A protein surface that mixes arginines with hydrophobic side chains poses an awkward chemical problem: a binder has to cover the greasy patches without leaving the charges stripped of water and unpaired. The site here, on a DUF433 domain-containing protein from Streptomyces, was such a surface, and the binder was an antibody Fv. All structures and binding effects below were predicted, and none was measured.

Target sequence: MATFPRIVVHAPDAIGGRRVHVDSTILGRATSVRDLVEFFRRAEIPIDEDEIPTTPLIEWRGGGPDVWPAAE

Starting Fv: VH: QVQLVQSGAEVKKPGASVKVSCKASGYTFTSSEINWMRQAPGQGLEWMGWIDPSDGYTTYADKFQGRVTFTLDTSISTAYMELSRLRSDDTAVYYCAREEPTEGGIWVPLGIWGQGTLVTVSS VL: DVVMTQSPLSLPVTLGQPASISCRSSQSLQDVMGDQYLHWYLQKPGQSPQLLIYLASNRFSGVPDRFSGSGSGTDFTLKISRVEAEDVGVYYCMQSLVEPDTFGQGTKLEIK

A model of the two together, with the target as the first chain:
Amino acid sequence: MATFPRIVVHAPDAIGGRRVHVDSTILGRATSVRDLVEFFRRAEIPIDEDEIPTTPLIEWRGGGPDVWPAAE
Amino acid sequence: QVQLVQSGAEVKKPGASVKVSCKASGYTFTSSEINWMRQAPGQGLEWMGWIDPSDGYTTYADKFQGRVTFTLDTSISTAYMELSRLRSDDTAVYYCAREEPTEGGIWVPLGIWGQGTLVTVSS
Amino acid sequence: DVVMTQSPLSLPVTLGQPASISCRSSQSLQDVMGDQYLHWYLQKPGQSPQLLIYLASNRFSGVPDRFSGSGSGTDFTLKISRVEAEDVGVYYCMQSLVEPDTFGQGTKLEIK
Repeated sequence: MATFPRIVVHAPDAIGGRRVHVDSTILGRATSVRDLVEFFRRAEIPIDEDEIPTTPLIEWRGGGPDVWPAAE
Repeated sequence: QVQLVQSGAEVKKPGASVKVSCKASGYTFTSSEINWMRQAPGQGLEWMGWIDPSDGYTTYADKFQGRVTFTLDTSISTAYMELSRLRSDDTAVYYCAREEPTEGGIWVPLGIWGQGTLVTVSS
Repeated sequence: DVVMTQSPLSLPVTLGQPASISCRSSQSLQDVMGDQYLHWYLQKPGQSPQLLIYLASNRFSGVPDRFSGSGSGTDFTLKISRVEAEDVGVYYCMQSLVEPDTFGQGTKLEIK
């Protein structure tokens, strides 16, 4: 019997980054969806890039998947 | 400049509750998590958990689950820690601290600390 | 919980001499990106802790360059190249990879 890890993308901070936890462990601080893709790839979490905006497996705090630092 | 200023010392009896305040200034209060630690007299440091001022999300160390509550008053940039059903071994200095950004966008935990609040629990 | 073990617990040092403090964790503190989530703090007498070293080896702003950190995985070291009177206090290592964040027992540095 296996449970899928709890993934939380926290609210953006003052410099636009979002801390990411998997269960009780820090995965990284993301500044884009691309960073999440890389974190999940390295952690062997089976969530594809196209799933990230909509999957119920990710809890988004303080802003949805469209809230990131402006790209210049 | 960034500061965290805590409320004054408290003396409590066993079974009571205590509420410690932590007033932030010099930055956008909602931009950084507030962590709480304690230090018993002559002892080391113990992490109690954190609260995200942006949405009120909380995490508590298992040891304190059911006895500690973190709250906020964002209108005055203040975080609170309330510990209930106090015991004599809850006598400690309680600290709040925040994350600190570094050059290059790396965040470090517990970069800025409040001055500490002594809570004494005695009969 | 991740157990952090410091040695020595008491460190008397002659002014101007080097000092070294060890910290060992019960599990690796390395994340998927290779960062080491180990930090060093100094608590001077009567003061709040202050950050010295973050992510194992980076000096925090304003920290003198006589302080350095090293290590990876489970074994970490703080070094002071030449101890000054202002370095007196208790040194703590702390891990922040896995909640709850946990501290070492502390190393009391004093001038002998």

HC and LC mark the antibody's heavy and light chains, each numbered sequentially, and residues without a chain label belong to the target.

In the starting model, HC E33 and HC E99 formed salt bridges with R19, and HC D55 with R61. HC W50 and HC Y57 lay against H10. The light chain covered T25 through L27 and the helix bearing F39 and R42.

Round 1 tried HC Y57R, and the prediction was that the target would be held more weakly. In CDR-H2, the tyrosine had hydrogen-bonded to R6 and rested against H10 and R61. The mutant gave no reliable pose, but a positive charge between target arginines was plausibly a poor substitute for an aromatic ring.

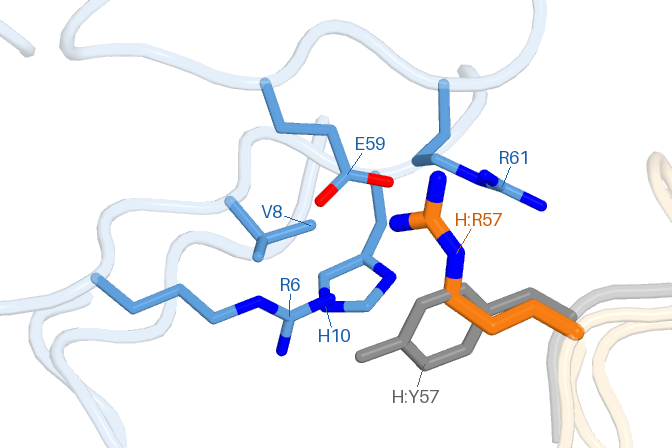
HC Y57R overlaid on the earlier pose near R6, H10 and R61, with the old side chain gray, the new one orange and target residues blue. These views use one predicted model apiece and draw its polar contacts as dashes; the text counts only contacts that most of the models share.

Round 2 brought LC E99A, and predicted binding was greatly diminished. This CDR-L3 glutamate had hydrogen-bonded to H21 while its backbone paired with that of S24. Alanine can still make backbone bonds, so the missing side chain was the likelier cause, although the mutant could not be placed with confidence.

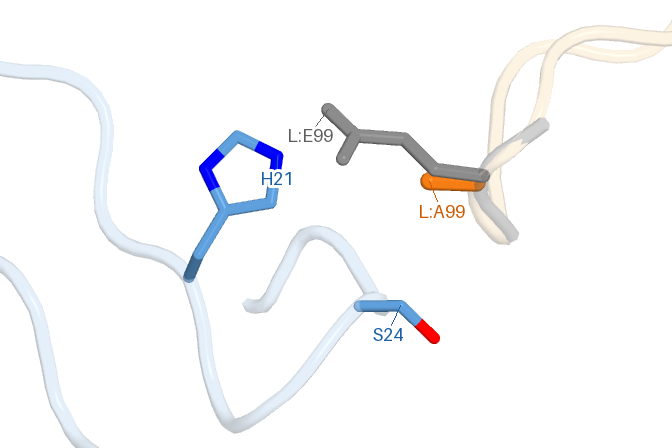
LC E99A overlaid on the earlier pose, beside H21 and S24.

Round 3 assessed HC P101I + LC V98I, whose computed binding was stronger than the baseline's. In CDR-H3, the proline had made no consistent contact, whereas isoleucine reached I15. LC V98 had leaned on T25, but its replacement only grazed S24 and T25. Elsewhere, LC M33 picked up E38 and HC W107 lost its packing against D13. Covering hydrophobic I15 may have helped, though neither mutation was tested alone. The pair became the new baseline.

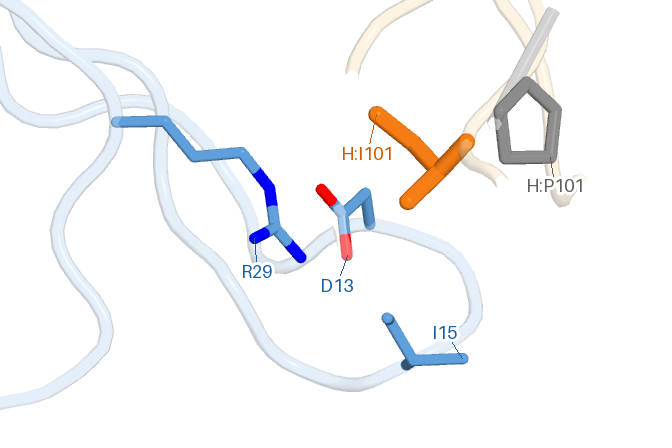
HC P101I with target D13, I15 and R29.

With HC S31M + LC M33K in round 4, the target was expected to be held more weakly, and the pair was dropped. Methionine in CDR-H1 simply touched A14, as serine had. In CDR-L1, LC M33 had spanned E38, F39 and R42, while lysine kept only F39, and neighboring LC V32 lost A43. A positive charge near R42 could explain this, but the mutations' effects were not separated.

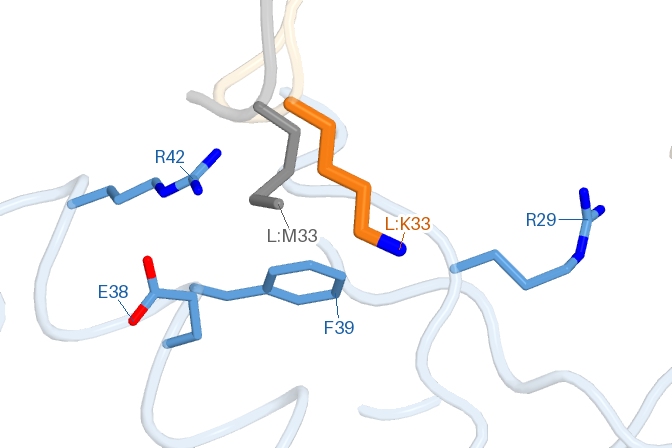
LC M33K with target R29, E38, F39 and R42.

Round 5 made HC W107F, and predicted binding fell sharply. This CDR-H3 tryptophan had contacted D13, I15 and R29 in the starting design, though in this round's baseline model it merely brushed R19. Phenylalanine yielded no trustworthy pose. The larger indole may have filled space or supported the loop, but so faint a contact did not explain the loss.

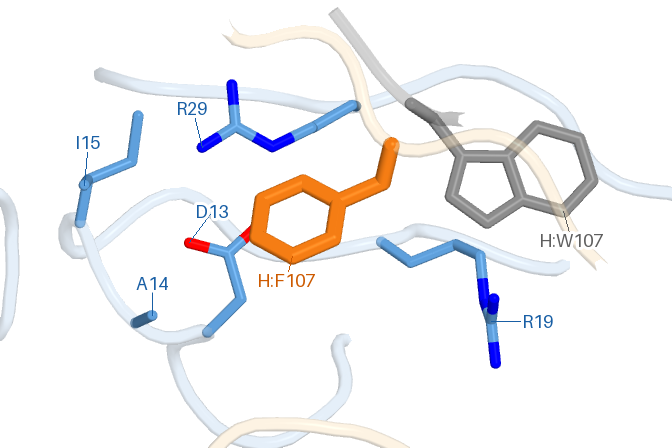
HC W107F overlaid on the earlier pose, near D13, I15, R19 and R29.

The round 6 variant was LC S96K + LC I98L, and its modelled binding was far weaker than the baseline's. Both CDR-L3 residues had sat at the margin of contact, serine by I26 and isoleucine by S24 and T25. No dependable pose emerged. Either mutation might have disturbed the adjoining backbone bonds, from LC L97 to I26 and LC E99 to S24.

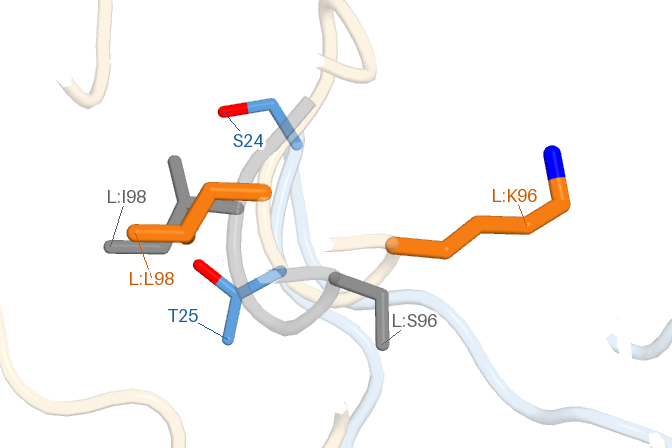
LC S96K + LC I98L with target S24 and T25.

With HC G105A in round 7, the target was predicted to be held about equally tightly. The CDR-H3 glycine's backbone had hydrogen-bonded to R29, whereas alanine only skimmed I15. That bond was apparently dispensable or compensated for. The baseline kept its glycine.

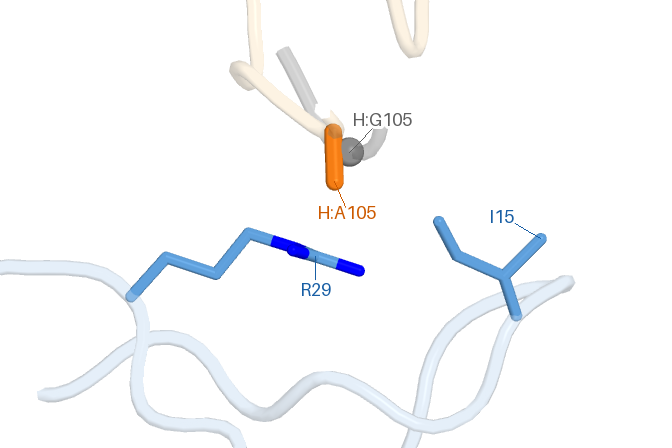
HC G105A with target I15 and R29.

Round 8 introduced LC V32I, and computed binding was diminished. The CDR-L1 valine had nestled among L27, F39, R42 and A43, with a backbone hydrogen bond to R42. Isoleucine kept most of this but lost A43, and LC M33 lost E38. The extra carbon seemed to spoil a snug fit against the helix, and valine stayed.

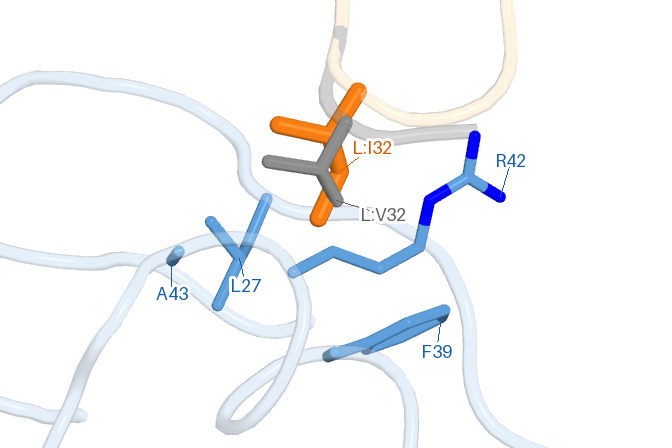
LC V32I with target L27, F39, R42 and A43.

Round 9 examined LC Y37W + LC I98V, whose predicted binding was on par with the baseline's. Tryptophan in CDR-L1 covered I26 as tyrosine had, and the restored valine regained its hold on T25. Meanwhile, HC E99 came close to the like charge of D13, and HC Y57 slipped off H10. Gains and losses may have cancelled, and neither mutation was kept.

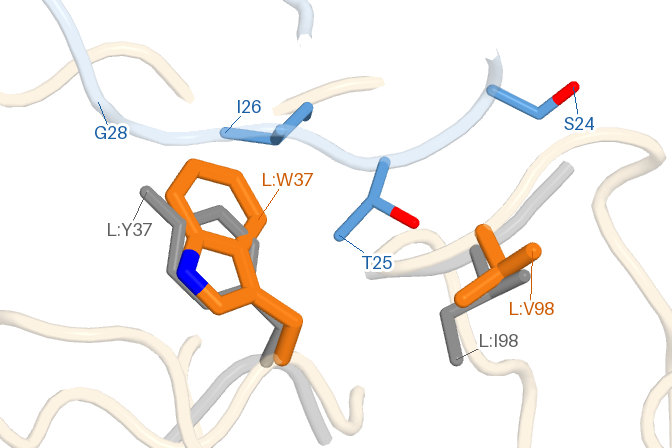
LC Y37W + LC I98V with target S24, T25, I26 and G28.

Round 10 applied HC Y57R to the updated baseline, and the target was expected to be held far more weakly. Tyrosine had been lying against H10 and R61, and arginine again left the pose uncertain. The R6 hydrogen bond was absent from this baseline model, suggesting that lost ring packing or charge repulsion mattered in its own right.

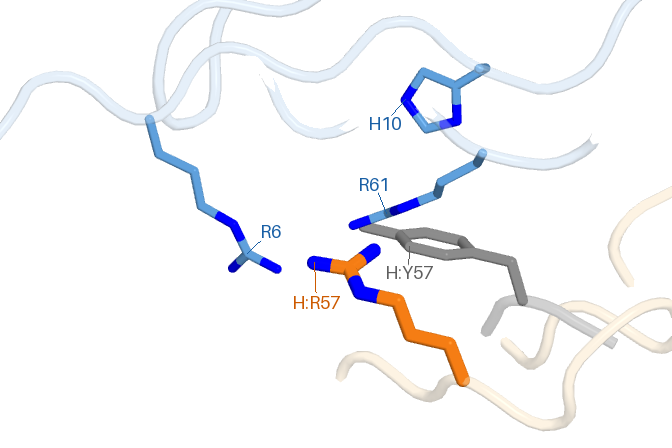
HC Y57R with target R6, H10 and R61.

Round 11 brought LC E99H, and modelled binding dropped steeply. Here the glutamate had shown only its backbone bond to S24, and the histidine variant could not be positioned reliably. Since alanine had also fared badly, glutamate's charge or shape probably contributed something beyond that bond.

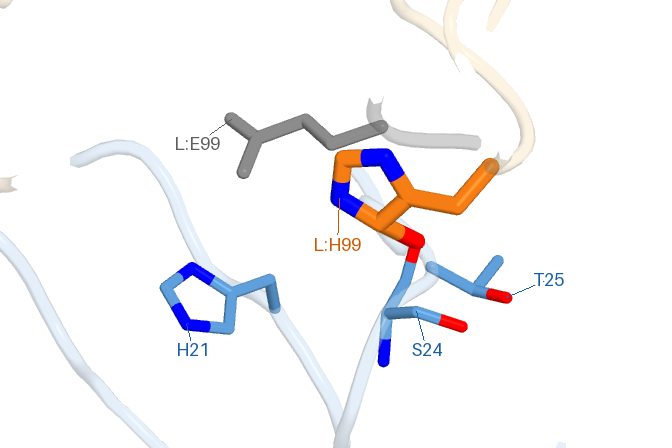
LC E99H with target H21, S24 and T25.

Round 12 assessed HC E99D, on the other chain, and its predicted binding was stronger than the baseline's. Both acids formed a salt bridge from CDR-H3 to R19, so the contacts did not account for the gain. Aspartate, one carbon shorter, may have made the same pairing with less flexibility to give up. It joined the baseline.

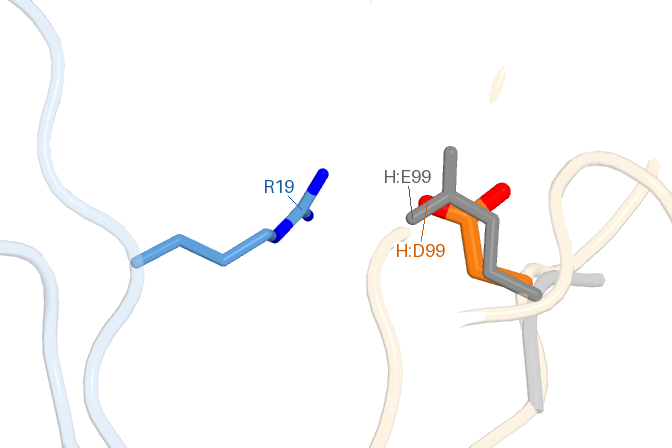
HC E99D with target R19.

Had round 13's HC W107P + LC Y37W been adopted, the target would have been held far more weakly, according to the prediction. HC W107 had lain against R19 and I26, while proline met R29 instead. LC W37 preserved the I26 contact, but LC E99 lost its bond to H21. Rounds 5 and 9 pointed toward the loss of HC W107 as the main cause, without proving it.

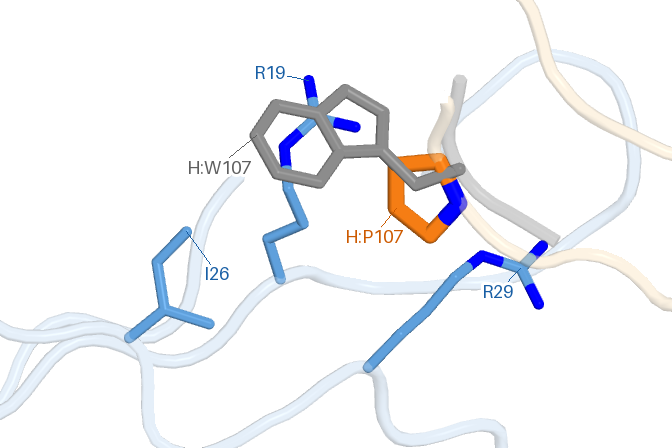
HC W107P with target R19, I26 and R29.

Round 14 made HC E33S, and computed binding was enhanced. The CDR-H1 glutamate's salt bridge to R19 gave way to a glancing touch from serine, and HC Y57 gained contact with V8. With HC D99 already pairing R19, another acid may have cost more in desolvation and repulsion than it returned. The serine was carried forward.

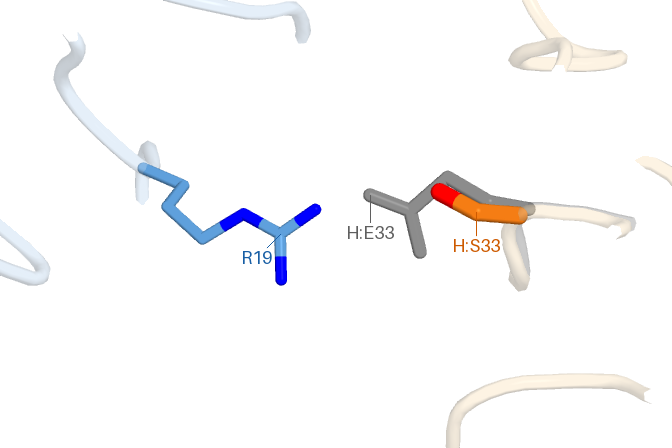
HC E33S with target R19.

The round 15 variant was HC D52Y, and its predicted binding was weaker than the baseline's. The CDR-H2 aspartate had scarcely reached A11. Tyrosine pressed against H10 and A11 and hydrogen-bonded to the backbones of A11 and P12, while HC D55 gained bonds to H10 and A11. Across the interface, however, LC E99 lost its bond to H21. The bulky ring may have bought local contacts by shifting the whole Fv, and it was not kept.

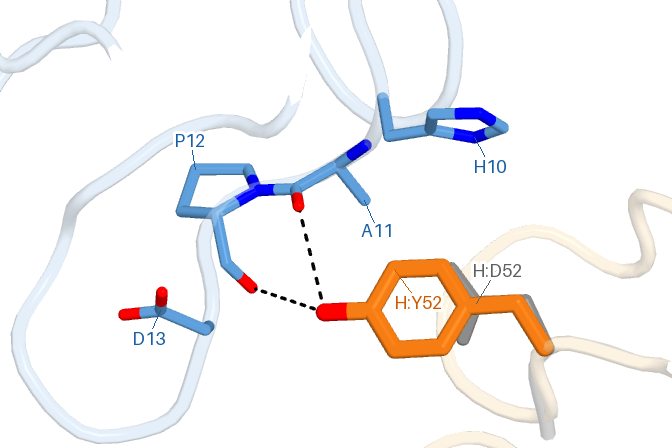
HC D52Y with target H10, A11, P12 and D13.

The best design was therefore the round 14 baseline, carrying HC E33S + HC E99D + HC P101I + LC V98I. Its predicted binding was far stronger than that of the starting Fv, and its interface was modelled with confidence.

Final Fv: VH: QVQLVQSGAEVKKPGASVKVSCKASGYTFTSSSINWMRQAPGQGLEWMGWIDPSDGYTTYADKFQGRVTFTLDTSISTAYMELSRLRSDDTAVYYCARDEITEGGIWVPLGIWGQGTLVTVSS VL: DVVMTQSPLSLPVTLGQPASISCRSSQSLQDVMGDQYLHWYLQKPGQSPQLLIYLASNRFSGVPDRFSGSGSGTDFTLKISRVEAEDVGVYYCMQSLIEPDTFGQGTKLEIK

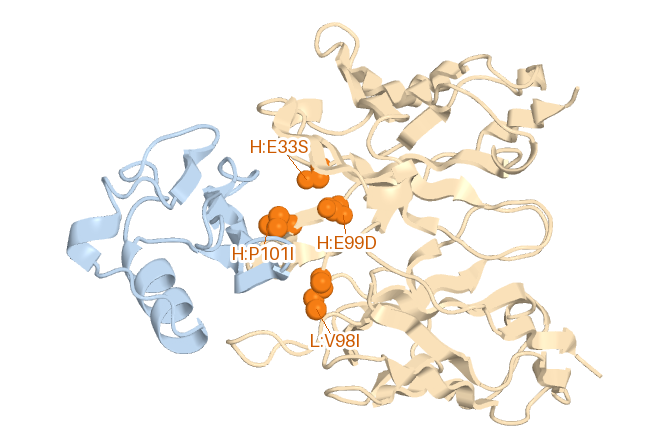
The final complex, with the target pale blue, the binder pale orange and the side chains that differ from the start as orange spheres.

Around R19, the predictions favored a short acid at HC 99, a small neutral serine at HC 33 and tryptophan at HC 107. Near R6, H10 and R61, they favored tyrosine at HC 57, accompanied by HC W50 and HC D55, which were never varied. Isoleucine at HC 101 covered D13, I15 and R29, although its benefit was seen only together with LC V98I.

On the light chain, the favored design set compact LC V32 and uncharged LC M33 against the helix, with an aromatic ring at LC 37 over I26. CDR-L3 paired its backbone with S24 and I26 and offered glutamate at LC 99 to H21. The predictions argued against positive charges beside the target's arginines, smaller residues at HC 107, replacement of LC E99, and added bulk at LC 32 or HC 52, even where that bulk made new contacts.